Designing a minibinder against an FeS cluster biogenesis domain

A surface that mixes hydrophobic side chains with charged ones poses a double problem: a binder must cover the nonpolar groups while leaving the charges either hydrated or paired. The strands and loops of this target, an FeS cluster biogenesis domain-containing protein from Peptoniphilus, presented such a surface.

Target sequence: MSDLKINISKEALAYLKEKKERIITIDKITSKSCCGSGLPSSDVYIGPSKRRNINYSILKENNIEVFIDKELIFVDDICNIDIVKFPFTKDLVANFLDYKRLI

Starting design, a helical minibinder of 93 residues: NEEEEEEERFRILQMIKFYINYLEKVINYLENGSDDDHDHDFDPEKISPDSLKEFLEFMESVYKEFEEEVDDFPELPEEMKELLNRLKKIISK

The predicted pose of the binder on its target:
Amino acid sequence: MSDLKINISKEALAYLKEKKERIITIDKITSKSCCGSGLPSSDVYIGPSKRRNINYSILKENNIEVFIDKELIFVDDICNIDIVKFPFTKDLVANFLDYKRLI
Amino acid sequence: NEEEEEEERFRILQMIKFYINYLEKVINYLENGSDDDHDHDFDPEKISPDSLKEFLEFMESVYKEFEEEVDDFPELPEEMKELLNRLKKIISK
């Protein structure tokens, strides 16, 4: 908890203000399906956790409350929350997972 | 140097996983409608046969670039290929 820092990009802040939301949850995803690689990844979404029994770090940055799965490890212990744009949508991303410590 | 190359490889892997997860979300939306498990901003007016073909072409170019750069994780390109084939079938309907 004390070592993790949150940086929220200007684009991500604008997106959250547009949605009028102040809570972000960052879950760890690991898939064992035939379509999944097994590599861990994160899923960033607006609002409180939709999962049970997850051990979250709770941090606040720029008046945004951020819930982060404690199993996630970020490079330099910095979680950068940003926006990625596609032709018909935007999505939040949390960069960059430290695969050396996660795998 | 080796440390910089390893860091670049990990960033590529994360970018690929992000694209795969996103492609999966798009396919689920197209097959099941706006289920809204997460707060994604899908604009129905921007979703059309033309925009989906543009999206498919974009993701195919990402796949080709990525396939050559990530030999250590062959399951990632294979997973993306399967999702791209699913998207093609959806668009052709």
């Amino acid at each position: 908890m004390s070592d993790l820092k949150i940086n929220i990009s200007k684009e991500a802040l604008a997106y959250l203000k547009e949605k009028k939301e102040r809570i972000i949850t960052i879950d760890k995803i690991t898939s064992k399906s035939c379509c999944g690689s097994g590599l861990p990844s994160s899923d960033v979404y607006i609002g409180p956790s939709k999962r049970r029994n997850i051990n979250y770090s709770i941090l606040k940055e720029n008046n945004i409350e951020v819930f982060i799965d404690k199993e996630l490890i970020f490079v330099d212990d910095i979680c950068n929350i940003d926006i990625v744009k596609f032709p018909f949508t935007k999505d939040l991303v949390a960069n960059f997972l430290d695969y050396k410590r996660l795998i | 140097n080796e440390e910089e190359e390893e860091e670049e490889r990990f960033r590529i892997l994360q970018m690929i996983k992000f694209y795969i997860n996103y492609l999966e979300k798009v396919i689920n939306y197209l097959e099941n409608g706006s289920d809204d498990d997460h707060d994604h901003d899908f604009d129905p007016e921007k979703i059309s046969p033309d925009s989906l073909k543009e999206f498919l072409e974009f993701m195919e170019s990402v796949y080709k670039e990525f396939e050559e750069e990530v030999d250590d994780f062959p399951e990632l390109p294979e997973e993306m290929k399967e999702l791209l084939n699913r998207l093609k079938k959806i668009i052709s309907k």

Each round made substitutions in the binder that was then the running best. All structures and outcomes came from computation, and none was measured experimentally.

Round 1. K17L, Y22Q and F58Q together ranked better than the start and were kept. In helix 1, leucine added contacts with target L39 and Y99, while Q22 retained target F86 and hydrogen-bonded to D91. In helix 2, Q58 bonded to the backbone of target K85. Each side chain plausibly suited its neighbours better, though none was tested alone.

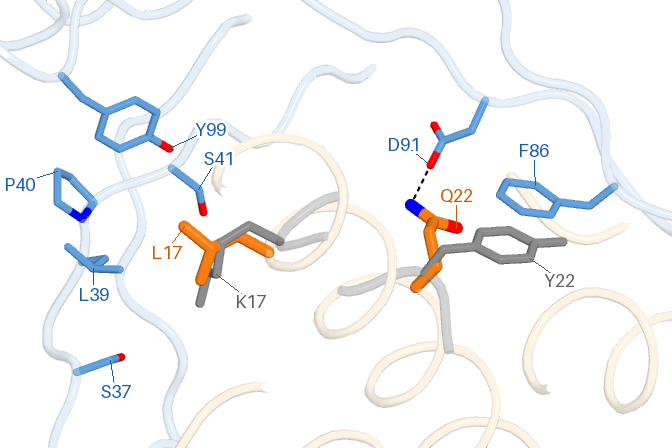
K17L and Y22Q near target L39, F86, D91 and Y99, with old side chains gray, new ones orange and target residues blue. The close-ups each come from a single predicted structure, whose polar contacts are dashed; only those that persist from model to model count as bonds in the text.

Round 2. With K46W, F55S and Q58W, predicted affinity was far lower. The binder could not be placed reliably, so the new contacts were unknown. The old residues had covered target K85 through F88, suggesting that this patch tolerated such reshaping poorly.

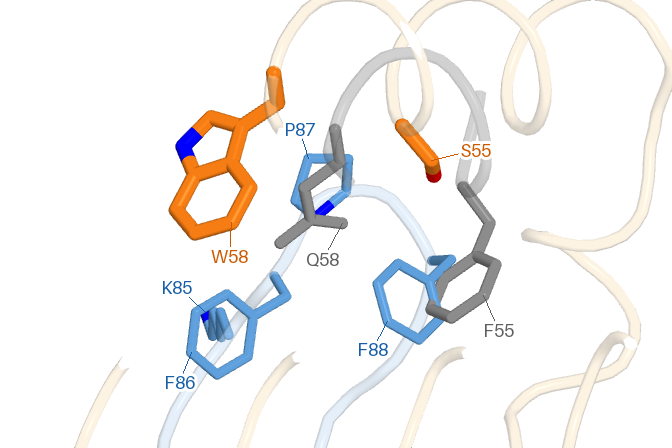
F55S and Q58W with target K85, F86, P87 and F88.

Round 3. Q14G, D39H and F42Y were predicted to strengthen binding and were carried forward. H39 settled against target K50, and Y42 preserved contact with target F88 and T89. Glycine surrendered hydrogen bonds to target A94, N95 and L97, so the contacts did not readily explain the gain.

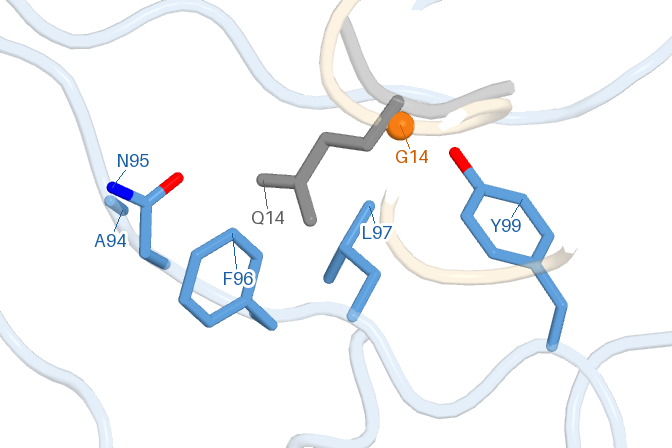
Q14G beside target A94, N95, F96, L97 and Y99.

Round 4. D41E alone ranked better and joined the running best. The loop aspartate had only grazed target F88 and T89, and glutamate made no lasting contact, leaving the improvement unexplained.

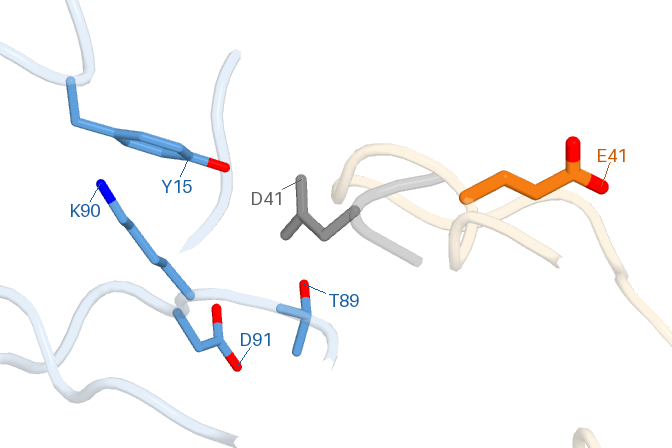
D41E near target T89, K90 and D91.

Round 5. The combination H38G, H40T and F73E ranked worse. T40 gained a hydrogen bond to target D91, but G38 lost one to target D43, and E73 scarcely reached target L39. Replacing a ring with a charge beside that leucine may have been costly.

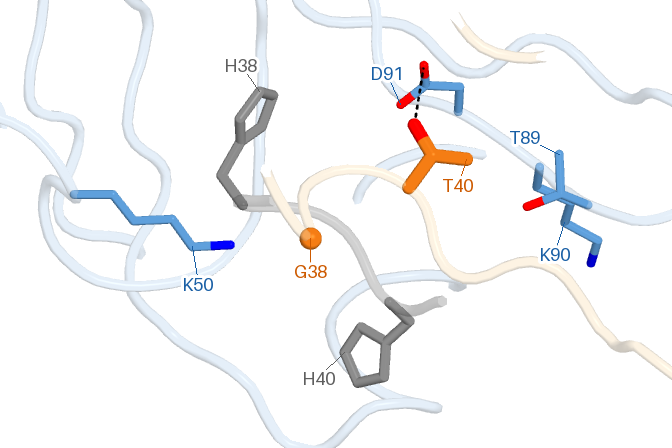
H40T and H38G near target K50, T89 and D91, with the old binder overlaid on the new pose.

Round 6. H38L, E54S and E79L left predicted affinity essentially unchanged and were not kept. The leucines gave up hydrogen bonds to target D43 and S31, while S54 still met target P87. New hydrogen bonds from binder N21 and E24 may have compensated.

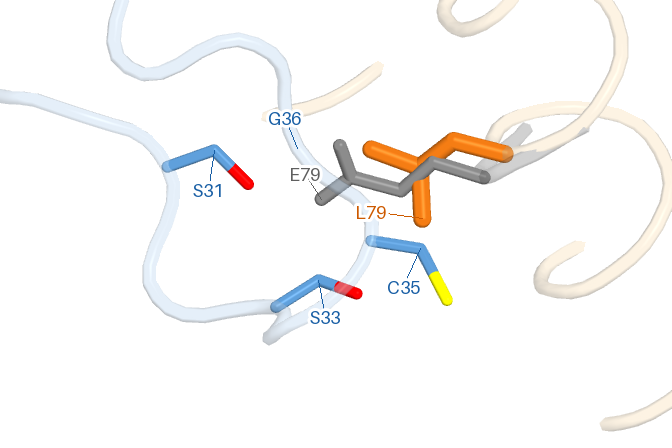
E79L beside target S31, S33, C35 and G36.

Round 7. E24R, E54W and E82L were predicted to weaken binding greatly. R24 bonded to target S31, W54 stayed against target P87, and position 82 remained off the interface. Elsewhere, binder F18 lost target F86 and binder R11 lost target F96, suggesting disturbed packing along helix 1.

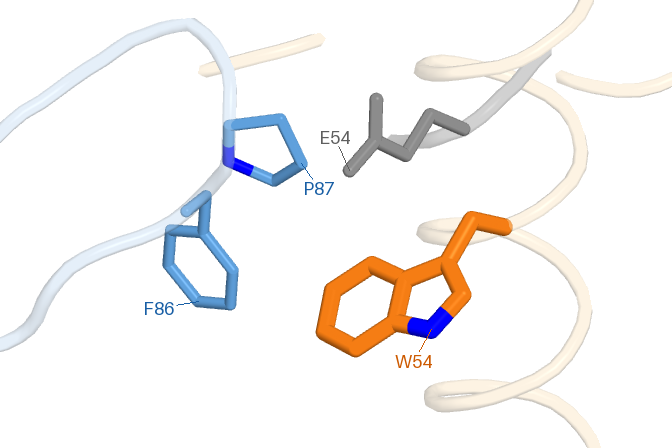
E54W with target F86 and P87.

Round 8. After R11Y, N21R and S51T, predicted affinity was higher, and this design became the running best. Where asparagine had hardly reached, R21 lay against target I29 and formed a salt bridge with target D43, a natural use of arginine's long stem and charged tip. Y11 added contact with target N95, and T51 rested on target P87, so the credit may have been shared.

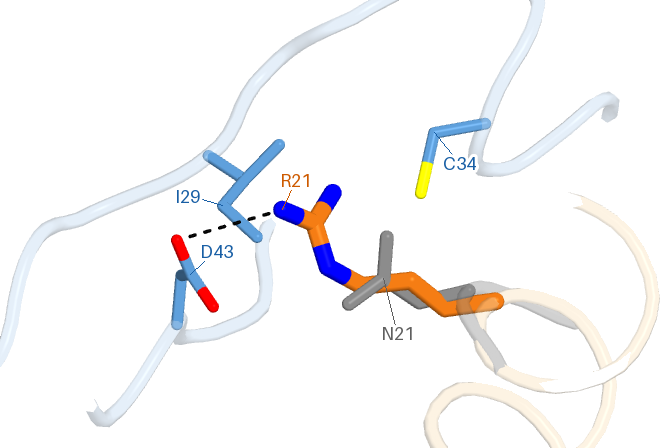
N21R with target I29, C34 and D43.

Round 9. E7R, E54W and F73Y ranked worse. R7 removed a like-charge pairing with target D76, and Y73 added contact with target I103. However, binder F55 lost target P87, and binder Q58 lost its bond to target K85, perhaps because the nearby tryptophan crowded them.

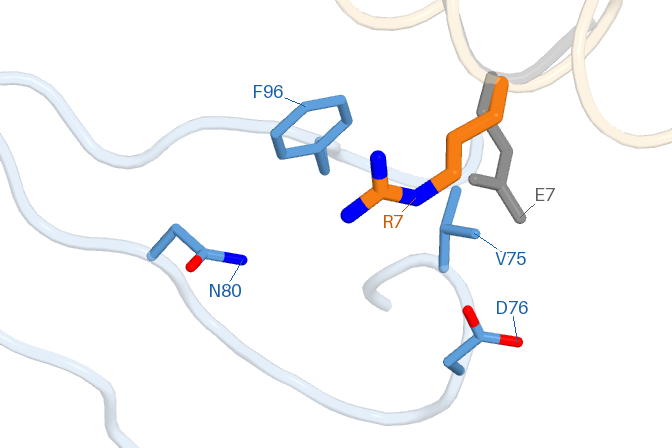
E7R near target V75, D76 and F96.

Round 10. E2Y ranked about the same and was not adopted. Neither side chain engaged the target steadily from the start of helix 1.

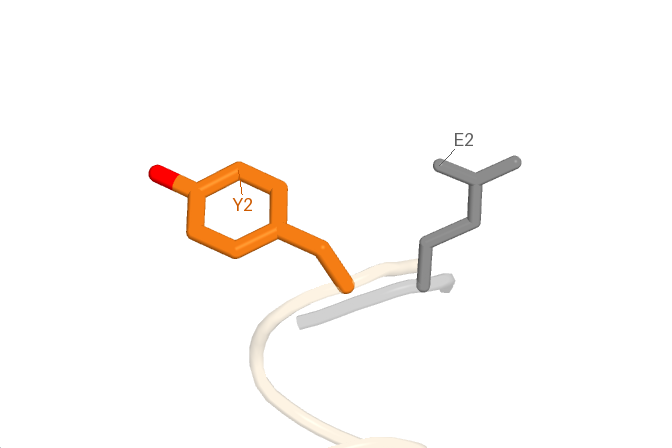
E2Y, with no target residue close enough to draw.

Round 11. Predicted affinity was much lower with G14I, H39T and L76V. Histidine had hydrogen-bonded to target D43 and K50 and lain against Y45, whereas threonine merely brushed K50. That loss may have outweighed the new packing of I14 on target F96 and L97. Position 76 remained marginal.

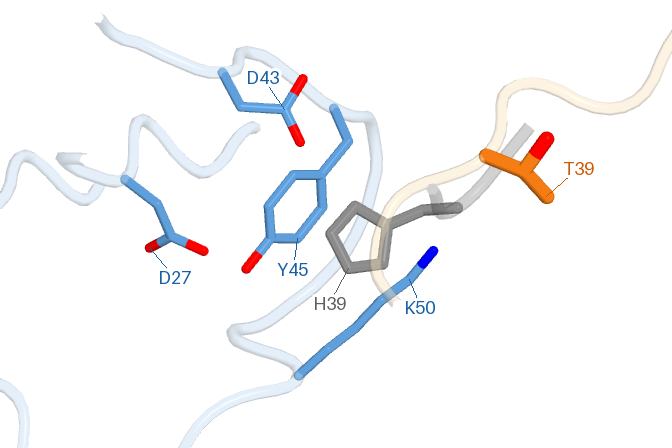
H39T near target D43, Y45 and K50.

Round 12. A design bearing Y11L, F55W and E75Q ranked far worse. L11 let go of target N95 and F96, Q75 lost target S37, and the binder shifted. W55 still touched target F86 through F88, although its larger ring may have contributed to the movement.

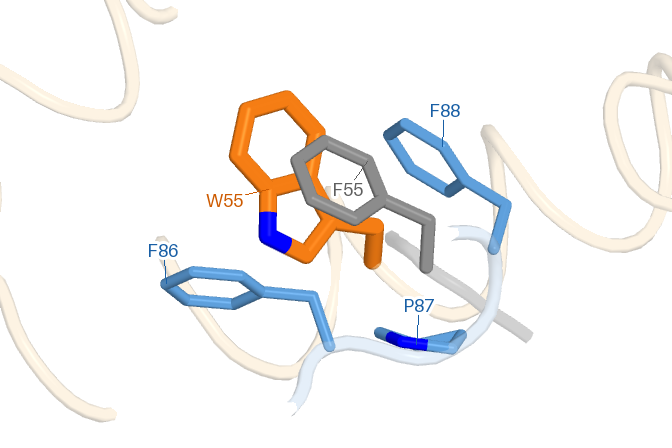
F55W against target F86, P87 and F88.

Round 13. R21I, E24F and E54D were predicted to weaken binding sharply. I21 kept target I29 but could not pair with D43, a likely cost even though binder K25 took up that salt bridge. F24 found no stable partner, and D54 remained on target P87.

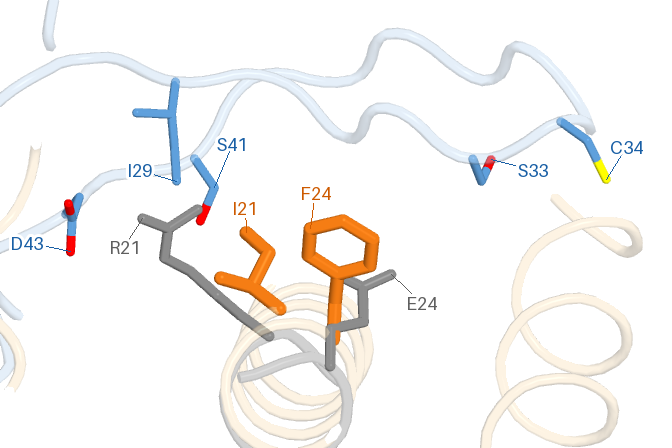
R21I and E24F near target I29, S33 and D43.

Round 14. G14L, T51L and E54L ranked far worse. L14 met target Y99, L51 extended to target F88, and L54 kept target P87, but binder E7 and Y11 lost contacts. As in round 11, enlarging position 14 may have disturbed the seating of helix 1.

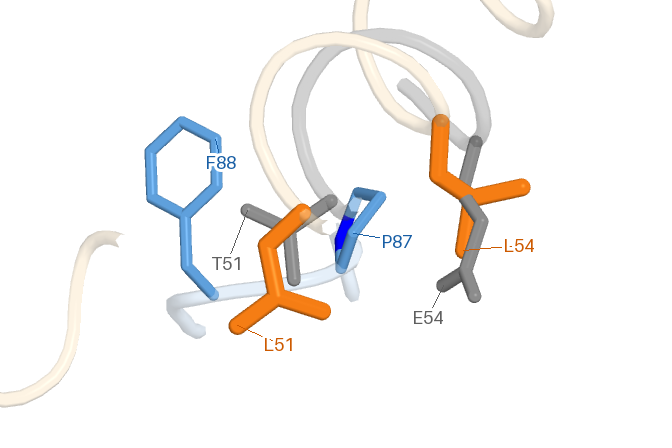
T51L and E54L beside target P87 and F88.

Round 15. F10Y, V26G and E75I gave a far lower predicted affinity. The binder moved, Y10 lost target D98, G26 nearly lost target F88, and I75 left target S37. Glycine may also have destabilized the helix.

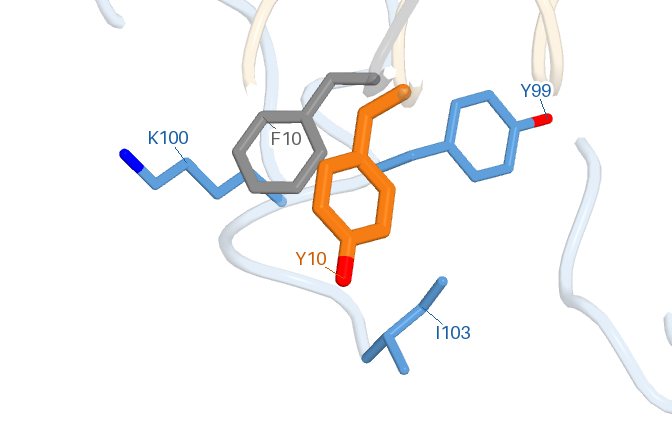
F10Y near target Y99, K100 and I103, with the old binder overlaid on the new pose.

Round 16. With F10L, L17V and Q22P, the design ranked far worse. L10 lost target D98, V17 lost target L39, and P22 gave up the hydrogen bond to target D91. Proline lacks a backbone amide hydrogen and probably distorted helix 1, consistent with the binder's altered placement.

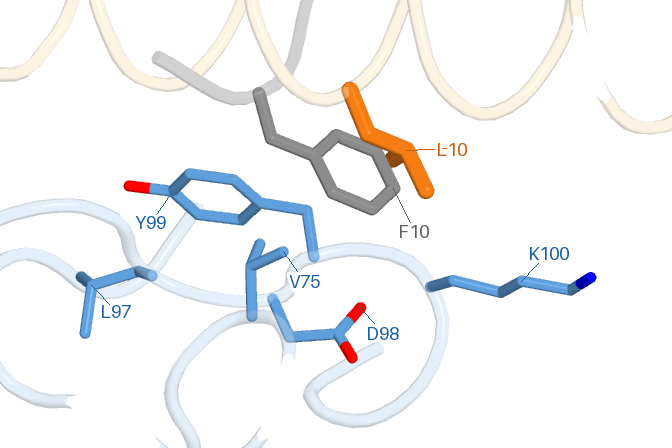
F10L near target D98, Y99 and K100.

Round 17. L13V alone was predicted to weaken binding. Leucine had spanned target L39 and Y99, whereas valine reached only Y99. This isolated change suggested that the hydrophobic patch needed leucine's extra length, although valine's poorer fit in helices could also have mattered.

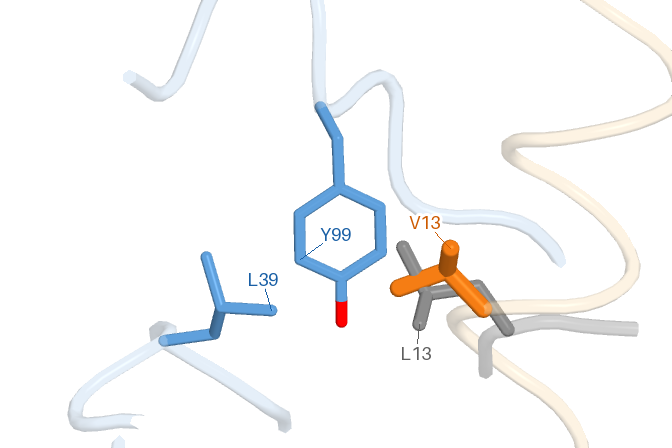
L13V with target L39 and Y99.

Round 18. D35P made no appreciable difference to the ranking and was set aside. This loop position had no persistent target contact before or after.

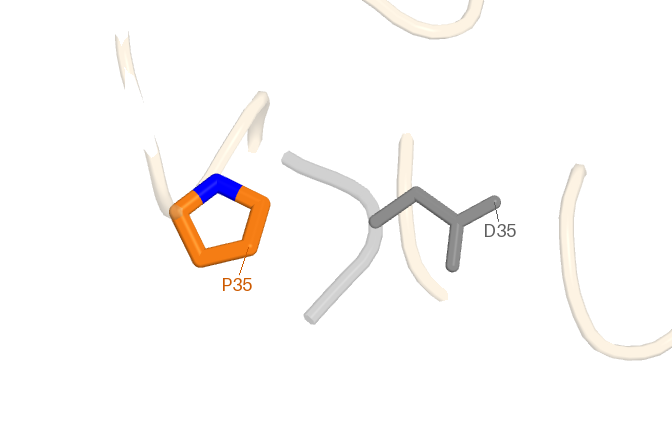
D35P, with the old binder overlaid on the new pose and no target residue close enough to draw.

Round 19. F18L, R21A and L52A lowered predicted affinity greatly. F18 had touched target V84, F86, D91 and V93, of which leucine retained only V93. A21 abandoned target I29 and D43, and A52 lost target F88. The smaller side chains probably left too much surface uncovered.

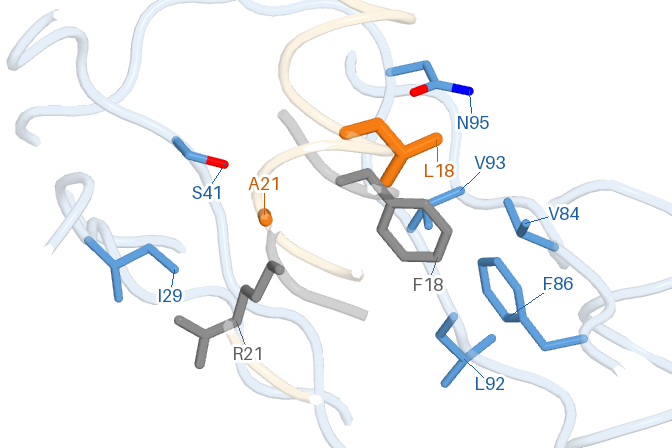
F18L and R21A near target I29, V84, F86 and V93.

The best design overall emerged from round 8 and ranked far better than the start, with a confidently predicted interface. It carried R11Y, Q14G, K17L, N21R, Y22Q, D39H, D41E, F42Y, S51T and F58Q.

Final sequence: NEEEEEEERFYILGMILFYIRQLEKVINYLENGSDDDHHHEYDPEKISPDTLKEFLEQMESVYKEFEEEVDDFPELPEEMKELLNRLKKIISK

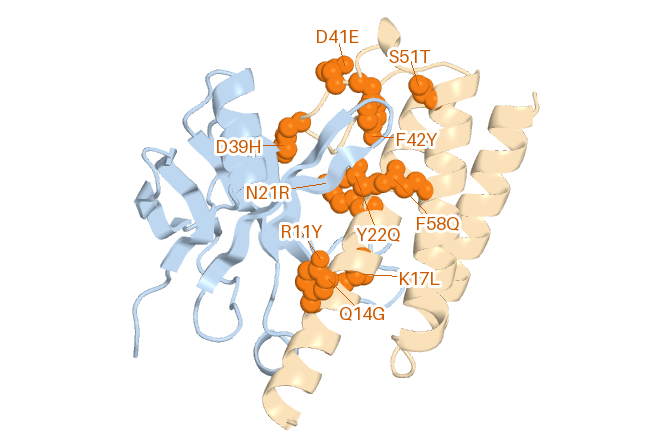
The final complex, with the target pale blue, the binder pale orange and side chains that differ from the start as orange spheres.

The predictions favored a binder that covered the nonpolar patches with closely fitted side chains. Binder F10, L13 and L17 gathered around target Y99, with the leucines also reaching target L39, and binder Y11 lay on target F96. Binder F18, V26, L52 and F55 covered the region around target F86 and F88. Polar partners completed the interface: binder R21 and H39 for target D43, binder Q22 for target D91, and binder Q58 for the backbone of target K85. Glutamate was preferred to aspartate at binder position 41, for no evident structural reason.

The predictions disfavored shortening binder L13. Less certainly, because those substitutions came in groups, they also disfavored trimming the other hydrophobic contacts, removing R21 or H39, adding bulk at position 14, placing tryptophan at 54 or 55, and putting proline within helix 1.